# Nanobody substitutions against an RNA-binding S4 domain protein

The target is an RNA-binding S4 domain-containing protein from Bacillota.

Target sequence: MRIDKFLKDSRLVKRRTIAKQLCDAKKIAVNDKKVKAGAEVKLADIITIEYAKMVLKVEIVSLKIELSKALASTCYEEVARVIKEDKTYDA

Starting nanobody, numbered sequentially along the chain: QVQLVESGGGLVQPGGSLRLSCAASRSNFSRLSAGWYRQAPGKERESVASHYSTGRIVYADSVKGRFTISRDNAKNTVYLQMNSLKPEDTAVYYCTTYDYRLSDRSWGQGTQVTVSS

This is the structural model for those sequences.
Amino acid sequence: MRIDKFLKDSRLVKRRTIAKQLCDAKKIAVNDKKVKAGAEVKLADIITIEYAKMVLKVEIVSLKIELSKALASTCYEEVARVIKEDKTYDA
Amino acid sequence: QVQLVESGGGLVQPGGSLRLSCAASRSNFSRLSAGWYRQAPGKERESVASHYSTGRIVYADSVKGRFTISRDNAKNTVYLQMNSLKPEDTAVYYCTTYDYRLSDRSWGQGTQVTVSS
């Protein structure tokens, strides 16, 4: 499965174009290697996602992603969450 | 990489128990996330249980209440206690670890668990 589709279908990002933008900005890693939007992911991969105010690490526990909003997150488990270091949060 | 040696698999009757062990070689085991996946013939591999380096423990819904993962960092070992075993638990069970400093995943060769009368 492509990483950009996984991020969208799991609802870790809202749209596939946002997933591509994050990859292009080097804010997505698979097993701590930065990836492009077309990279393949597999079961047990660790995904690091750098959001504006935090960094999230998840493990892929299923590639059968439930499409409903309530169940989409069951395809991954949160491993770690780190609030970004003390910086001004206004842009 | 970390070498992983699994033990404790075998044949057991329904309702029985088994304890799987997975010993890791030459690593600072406390920084590793450790876990168990399984694969039955003709089925996709699935997550069973994880013991993350943060201390977080997660189970697949199909094994909750029956399986217990634990770890002993002094012995570099992760365990899976499997109680109330069912025929659908029949699979090869794979130990896995992830080292967040080295960004490195290791897999054991697997141990067969067969639940049959």
């Amino acid at each position: 499965m492509r990483i950009d589709k996984f991020l969208k279908d799991s609802r870790l990002v809202k749209r596939r174009t946002i997933a591509k933008q994050l990859c292009d900005a080097k804010k997505i890693a698979v097993n701590d290697k930065k990836v492009k939007a077309g990279a393949e992911v597999k079961l047990a991969d660790i995904i690091t996602i750098e959001y504006a105010k935090m960094v999230l690490k998840v493990e892929i526990v299923s590639l059968k992603i439930e499409l409903s909003k309530a169940l989409a997150s069951t395809c991954y488990e949160e491993v770690a969450r780190v609030i970004k270091e003390d910086k001004t949060y206004d842009a | 990489q970390v070498q992983l040696v699994e033990s404790g698999g075998g044949l057991v009757q329904p309702g029985g128990s088994l304890r799987l062990s997975c010993a890791a070689s030459r690593s600072n085991f406390s920084r590793l996330s450790a876990g168990w996946y399984r694969q039955a013939p003709g089925k996709e591999r699935e997550s069973v249980a994880s013991h993350y380096s943060t201390g977080r423990i997660v189970y697949a819904d199909s094994v909750k209440g029956r399986f217990t993962i634990s770890r002993d960092n002094a012995k570099n070992t992760v365990y899976l206690q499997m109680n109330s075993l069912k025929p659908e638990d029949t699979a090869v069970y794979y130990c896995t670890t992830y080292d967040y400093r080295l960004s490195d995943r290791s897999w054991g060769q697997g141990t067969q668990v067969t639940v049959s009368s």

Every structure and change in binding described here comes from computation rather than experiment.

## Step 1

The starting nanobody is the first template. Its Ser50 grazes target Glu59, Arg56 forms a salt bridge with target Glu77 and hydrogen-bonds to the Glu78 backbone, and Ser103 hydrogen-bonds to target Asp32. Do Ser50→Arg, Arg56→Thr and Ser103→Tyr make it a weaker binder?

Prediction: Yes, weaker, and the template stays. The variant has no reliable pose. Threonine cannot keep the salt bridge, and the bulkier replacements may crowd the interface.

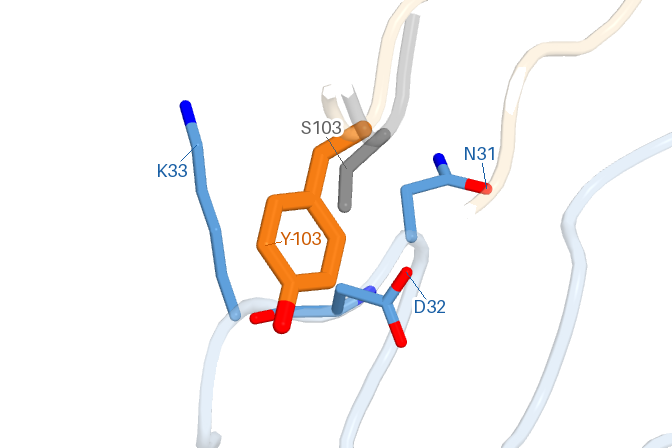
Ser103→Tyr on the template's pose near target Asn31, Asp32 and Lys33, with the old side chain gray, the new one orange and target residues blue. In every panel, a dashed line is a polar contact in that particular model; the discussion ignores those that don't recur across predictions.

## Step 2

Binder Tyr52, in CDR2, hydrogen-bonds to target Glu59 and touches Val79. In CDR3, Tyr98 rests on target Asn31 and Ile46, and Tyr100 on Val79. What do Tyr52→Val, Tyr98→Thr and Tyr100→Gln do to affinity?

Prediction: They lower it sharply, so none is kept. No convincing complex emerges, probably because the smaller side chains cannot cover the nonpolar surface as the rings do.

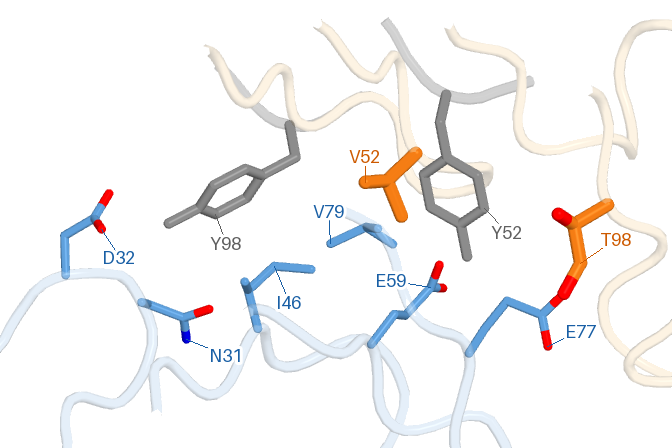
Tyr52→Val and Tyr98→Thr near target Asn31, Ile46, Glu59 and Val79.

## Step 3

Binder Arg56 engages target Glu77 and Glu78, while Tyr100 lies against target Val79. After Arg56→Tyr and Tyr100→Ile, does binding go down?

Prediction: Yes, a long way, and the template stands. The pose is uncertain. Losing a positive charge beside acidic residues could be responsible, as could exchanging a flat ring for a branched chain.

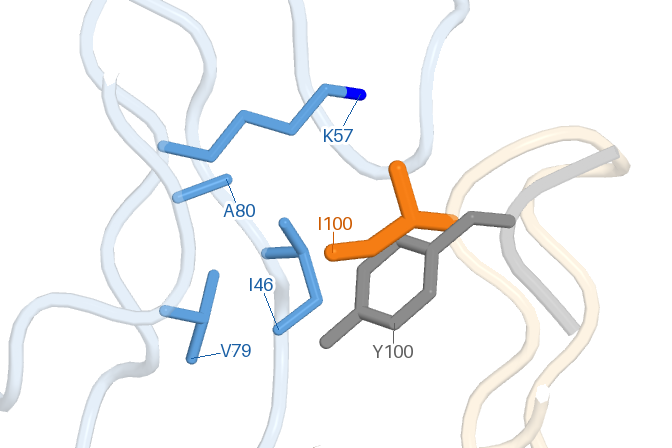
Tyr100→Ile near target Ile46, Lys57 and Val79.

## Step 4

Binder Leu32, in CDR1, makes no lasting contact, and Tyr100 touches target Val79. Does the Leu32→Met, Tyr100→Phe variant lose affinity?

Prediction: No, it gains affinity and becomes the template. Phe100 reaches target Ile46 as well as Val79, while Met32 also lacks steady contact. A ring without a hydroxyl plausibly suits this nonpolar patch better, though Met32 could contribute indirectly.

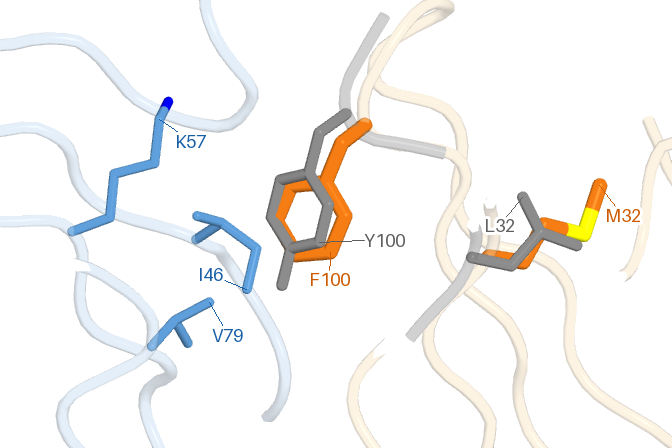
Tyr100→Phe and Leu32→Met, with target Ile46, Lys57 and Val79.

## Step 5

Binder Met32 has no steady partner, Tyr52 bonds to target Glu59 and touches Val79, and Phe100 covers target Ile46 and Val79. True or false: a variant with Met32→Leu, Tyr52→Phe and Phe100→Tyr would outperform the template.

Prediction: False, it would underperform, and it is set aside. The pose shifts. Phe52 touches target Glu59, Val61 and Glu77 without the hydrogen bond, and Tyr100 keeps only Val79. Binder Thr54 and Arg56 gain contacts around target Glu77, but framework Tyr37 loses target Leu43, Ala44 and Glu59. The Tyr52 hydroxyl may help align the binder, although the two reversions confound the comparison.

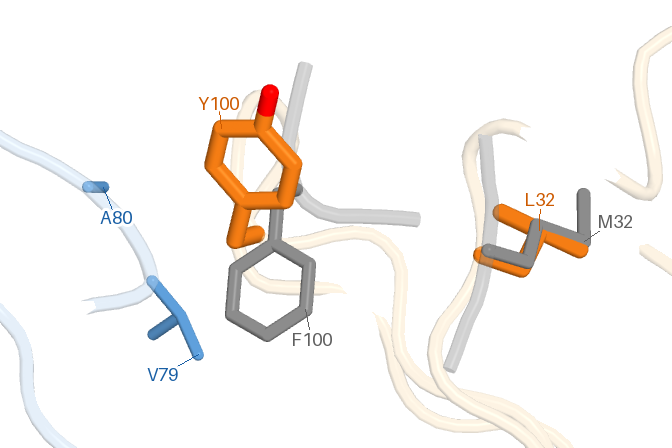
Phe100→Tyr and Met32→Leu, with target Val79 and Ala80 and the old binder laid onto the new pose.

## Step 6

Binder Tyr52 contacts target Glu59 and Val79, Arg56 contacts target Glu77 and Glu78, and Tyr98 touches target Ile46. Do Tyr52→Arg, Arg56→Leu and Tyr98→Asp weaken binding?

Prediction: Yes, greatly, so the template is unchanged. The variant finds no dependable placement. Aspartate is a poor partner for nonpolar Ile46, and an arginine near Glu59 apparently cannot offset the combined losses.

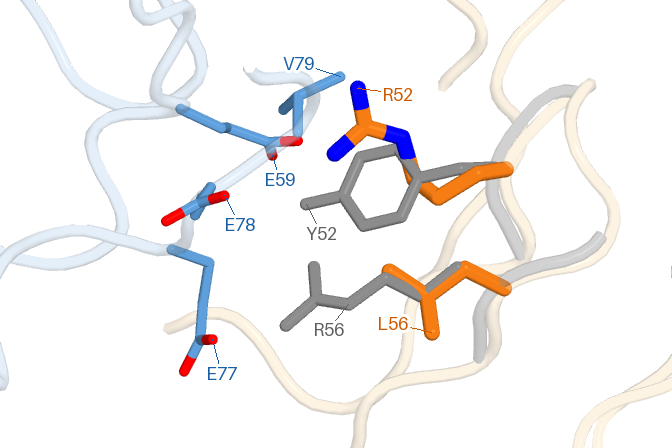
Tyr52→Arg and Arg56→Leu on the template's pose, near target Glu59, Glu77, Glu78 and Val79.

## Step 7

Binder Asn28, in CDR1, has no regular target contact, while Ser103 hydrogen-bonds to target Asp32. What do Asn28→Ile and Ser103→Gly do to affinity?

Prediction: They lower it steeply, and the pair is dropped. The pose is unreliable. Glycine gives up the serine hydroxyl and isoleucine might disturb CDR1, but the contacts cannot assign the cause.

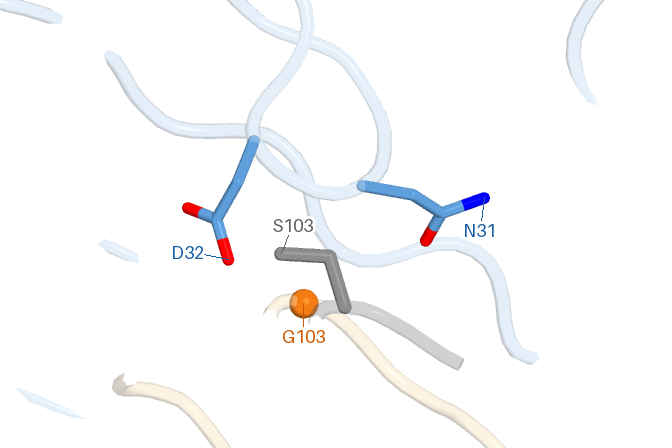
Ser103→Gly beside target Asn31 and Asp32.

## Step 8

Binder Tyr52 meets target Glu59 and Val79, and Tyr98 leans on target Ile46. Does binding fall after Tyr52→Lys and Tyr98→Thr?

Prediction: Yes, it falls heavily, and the template remains. No trustworthy pose appears. Lysine could in principle pair with Glu59, but neither replacement offers a ring's broad surface.

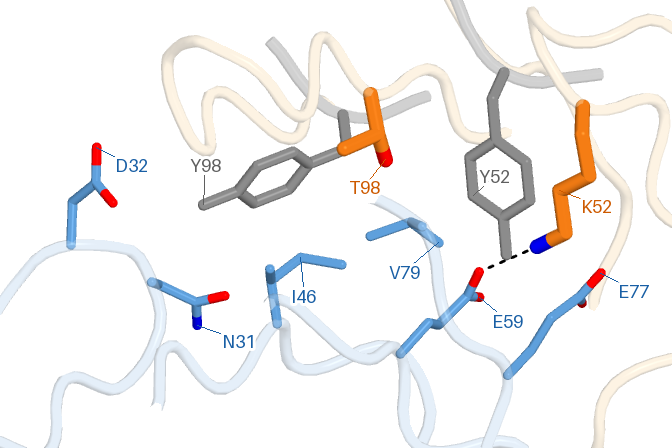
Tyr52→Lys and Tyr98→Thr near target Asn31, Ile46, Glu59 and Val79.

## Step 9

Binder Ser30 makes no stable contact, Ser50 brushes target Glu59, and Ser103 bonds to target Asp32. Does the Ser30→Ile, Ser50→Gln, Ser103→Gly variant lose affinity?

Prediction: No, it gains affinity and becomes the template. Gln50 settles against target Glu59, Gly103 only skims target Asn31 and Asp32, and Ile30 has no steady partner. Binder Tyr52 adds packing with Glu59, Tyr98 now hydrogen-bonds to Asp32, and Phe100 trades target Ile46 for Lys57.

Glutamine may fill a gap while glycine leaves room for Tyr98. Since Ser103→Gly also appears in step 7, its effect seems to depend on the accompanying substitutions.

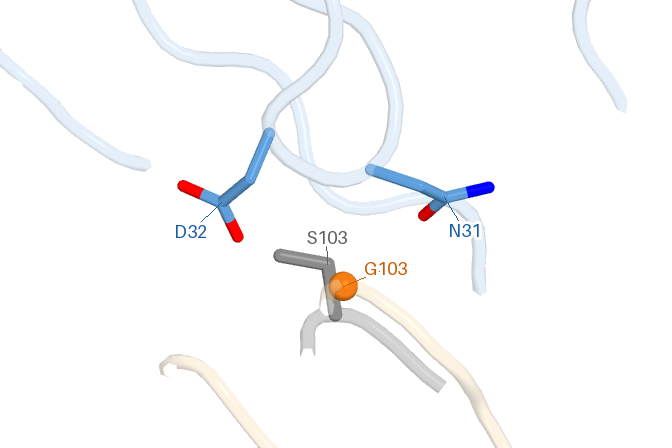
Ser103→Gly with target Asn31 and Asp32.

## Step 10

Binder Tyr52 contacts target Glu59 and Val79. Tyr98 lies against target Asn31 and Ile46 and hydrogen-bonds to Asp32 and the Asn31 backbone. True or false: Tyr52→Ile with Tyr98→Pro would beat the template.

Prediction: False, it would trail far behind, so neither is retained. The binding arrangement is unresolved. Both hydroxyls and rings of the tyrosines are gone, and proline may also distort CDR3.

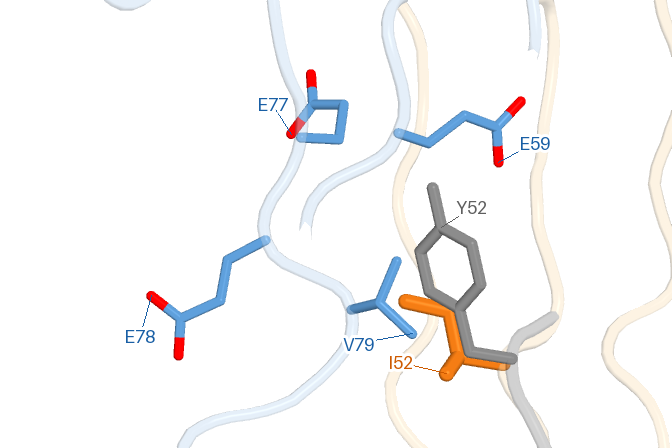
Tyr52→Ile on the template's pose, near target Glu59, Glu77 and Val79.

## Step 11

Binder Val58, in CDR2, touches target Glu77, and Gly103 lightly meets target Asn31 and Asp32. Do Val58→Arg and Gly103→Asn make a weaker binder?

Prediction: Yes, much weaker, and the template stays. Arg58 touches target Val61 and Glu77, and Asn103 hydrogen-bonds to target Asp32 and Lys57. However, binder Tyr52 loses its packing with Glu59, Arg56 its bond to the Glu78 backbone, and Tyr98 its packing with Asn31. The new contacts seem to come at the expense of more valuable ones.

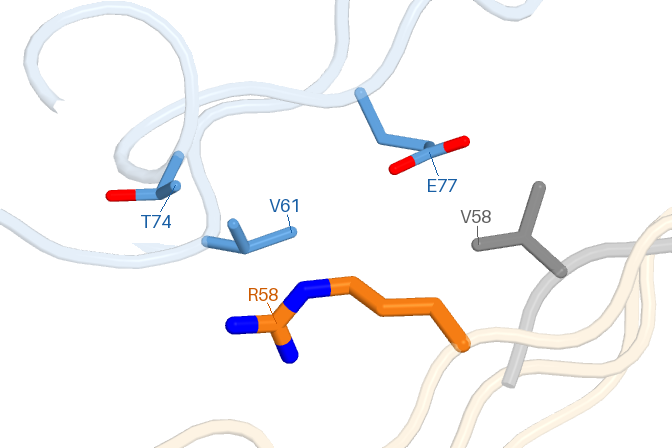
Val58→Arg near target Val61, Thr74 and Glu77.

## Step 12

Binder Tyr98 contacts target Asn31, Asp32 and Ile46. Arg105, also in CDR3, rests on target Ala44, bonds to its backbone and forms a salt bridge with Glu59. What do Tyr98→Phe and Arg105→Tyr do to affinity?

Prediction: They lower it greatly and are discarded. The pose is doubtful. Phenylalanine lacks the hydrogen-bonding hydroxyl, and tyrosine lacks arginine's charge; either loss could matter.

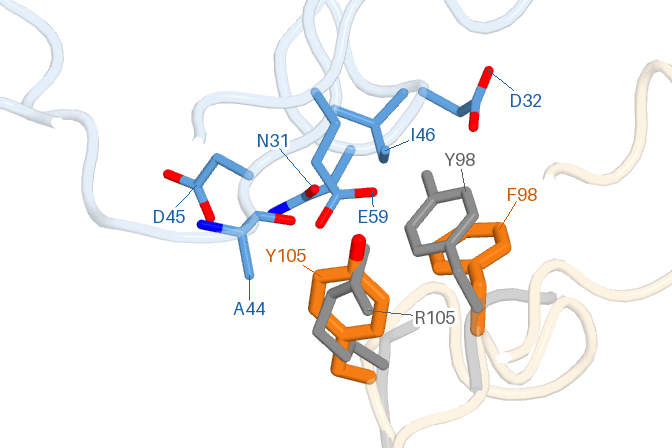
Tyr98→Phe and Arg105→Tyr on the template's pose, near target Asp32, Ala44, Ile46 and Glu59.

## Step 13

Binder Arg56 lies along target Glu78 and bonds to its backbone, while Phe100 touches target Lys57 and Val79. After Arg56→Gly and Phe100→Tyr, does binding decline?

Prediction: Yes, markedly, and the template holds. The variant cannot be placed reliably. Glycine has no side chain to reach Glu78, and the restored hydroxyl at 100 may add a penalty.

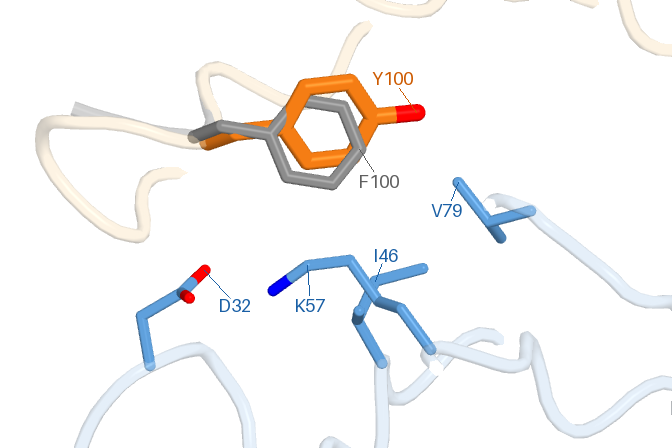
Phe100→Tyr on the template's pose, near target Ile46, Lys57 and Val79.

## Step 14

Binder Tyr52 engages target Glu59 and Val79, Arg56 engages target Glu78, and Gly103 sits near target Asn31 and Asp32. Does the Tyr52→Gly, Arg56→Thr, Gly103→Glu variant lose affinity?

Prediction: Yes, a great deal, and it is not carried forward. No credible pose results. CDR2 loses much of its contact surface, and glutamate may repel Asp32.

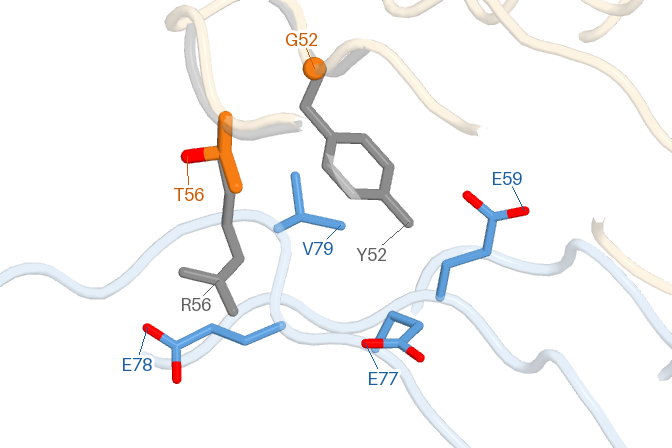
Tyr52→Gly and Arg56→Thr on the template's pose, near target Glu59, Glu78 and Val79.

## Step 15

Binder Arg31, in CDR1, has no persistent contact, and Thr54, in CDR2, hydrogen-bonds to the backbone of target Val79. True or false: Arg31→Asn with Thr54→Val would outperform the template.

Prediction: True, it would, and it becomes the template. The binder's Asn31 has no steady partner either, and Val54 merely grazes Val79. The contacts do not explain the gain, though they suggest that the threonine's hydrogen bond is dispensable.

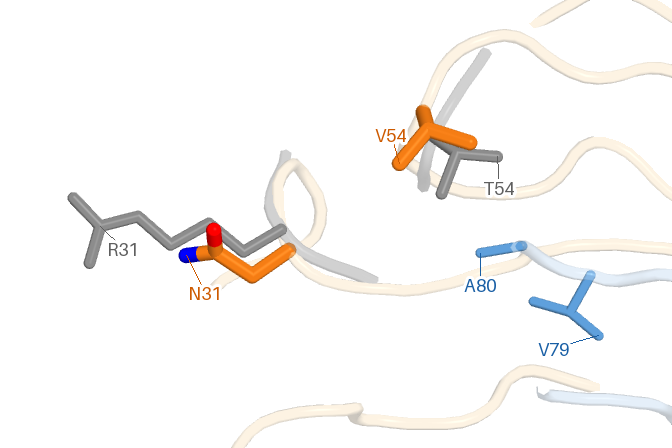
Thr54→Val and Arg31→Asn, with target Val79 and Ala80.

## Step 16

Binder Tyr98 touches target Asn31 and Ile46 and bonds to Asp32, Phe100 meets target Lys57 and Val79, and Gly103 skims target Asn31 and Asp32. Do Tyr98→Trp, Phe100→Tyr and Gly103→Asn weaken binding?

Prediction: Yes, severely, so the template is kept. The pose is indeterminate. Every replacement is larger, which may overcrowd the space between CDR3 and the target.

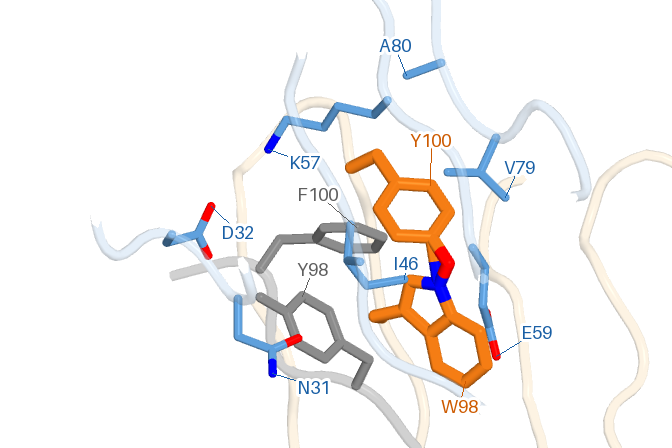
Tyr98→Trp and Phe100→Tyr near target Asp32, Ile46, Lys57 and Val79.

## Step 17

Binder Arg56 bonds to the target Glu78 backbone, Tyr98 contacts target Asn31, Asp32 and Ile46, and Arg105 links target Ala44 and Glu59. What do Arg56→Gly, Tyr98→His and Arg105→Lys do to affinity?

Prediction: They lower it sharply, and none is adopted. No well-defined complex forms. Histidine and lysine keep a ring and a charge but may lack the necessary reach, while glycine removes the side chain at 56 altogether.

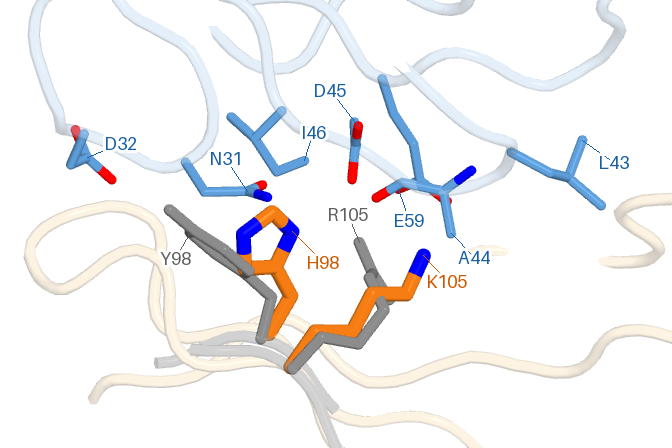
Tyr98→His and Arg105→Lys on the template's pose, near target Asp32, Ala44, Ile46 and Glu59.

## Step 18

Binder Tyr52 bonds to target Glu59 and touches Val79, and Gly103 brushes target Asn31 and Asp32. Does binding go down after Tyr52→Leu and Gly103→Ser?

Prediction: Yes, far down, and the template stays. The pose is again uncertain. Leucine cannot hydrogen-bond to Glu59, which seems the likelier cause because earlier templates accommodate Ser103.

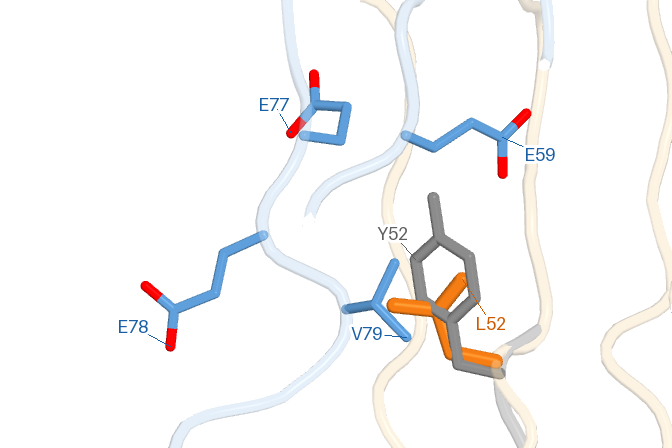
Tyr52→Leu on the template's pose, near target Glu59, Glu77 and Val79.

## The resulting design and what the predictions favor

The best design comes from step 15 and carries Ser30→Ile, Arg31→Asn, Leu32→Met, Ser50→Gln, Thr54→Val, Tyr100→Phe and Ser103→Gly. It is predicted to bind far better than the starting nanobody, with a confidently modelled interface.

Final sequence: QVQLVESGGGLVQPGGSLRLSCAASRSNFINMSAGWYRQAPGKERESVAQHYSVGRIVYADSVKGRFTISRDNAKNTVYLQMNSLKPEDTAVYYCTTYDFRLGDRSWGQGTQVTVSS

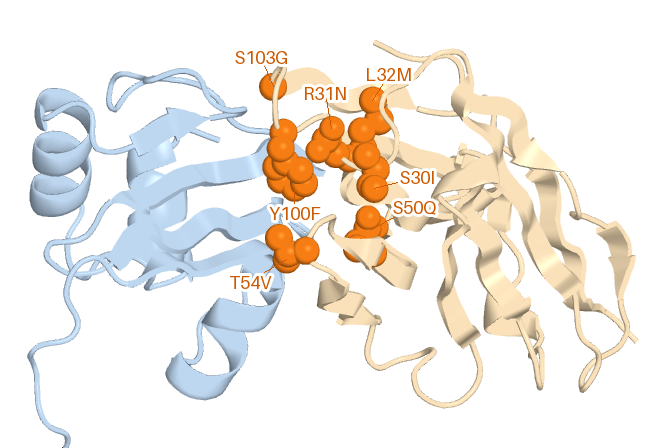
The final complex, with the target pale blue, the binder pale orange and side chains that differ from the start as orange spheres.

The predictions favor a binder that covers the target's nonpolar strand residues while supplying hydrogen-bond donors and positive charge to nearby acids. Target Glu59 is central, engaging binder Tyr37, Tyr52 and Arg105. The framework shares the work: Tyr37, Arg45, Ser47 and Trp107 cover target Leu43, Ala44 and Val61, and Glu44 pairs with target Lys64. These framework positions are never varied.

In the loops, the predictions favor tyrosine at binder 52 and 98, where a ring can lie on target Val79 or Ile46 and a hydroxyl can reach Glu59 or Asp32. They favor arginine at 56 for the target Glu78 backbone and at 105 for Ala44 and Glu59. The best design also has phenylalanine at 100 against target Lys57 and Val79, a compact valine at 58, glutamine at 50 and glycine at 103. Because substitutions always come in groups, each individual preference is an inference.

The predictions argue against replacing Tyr52, Arg56, Tyr98 or Arg105, since every variant that does so fares worse, and against adding bulk at 58 or 103 for new contacts that may displace established ones.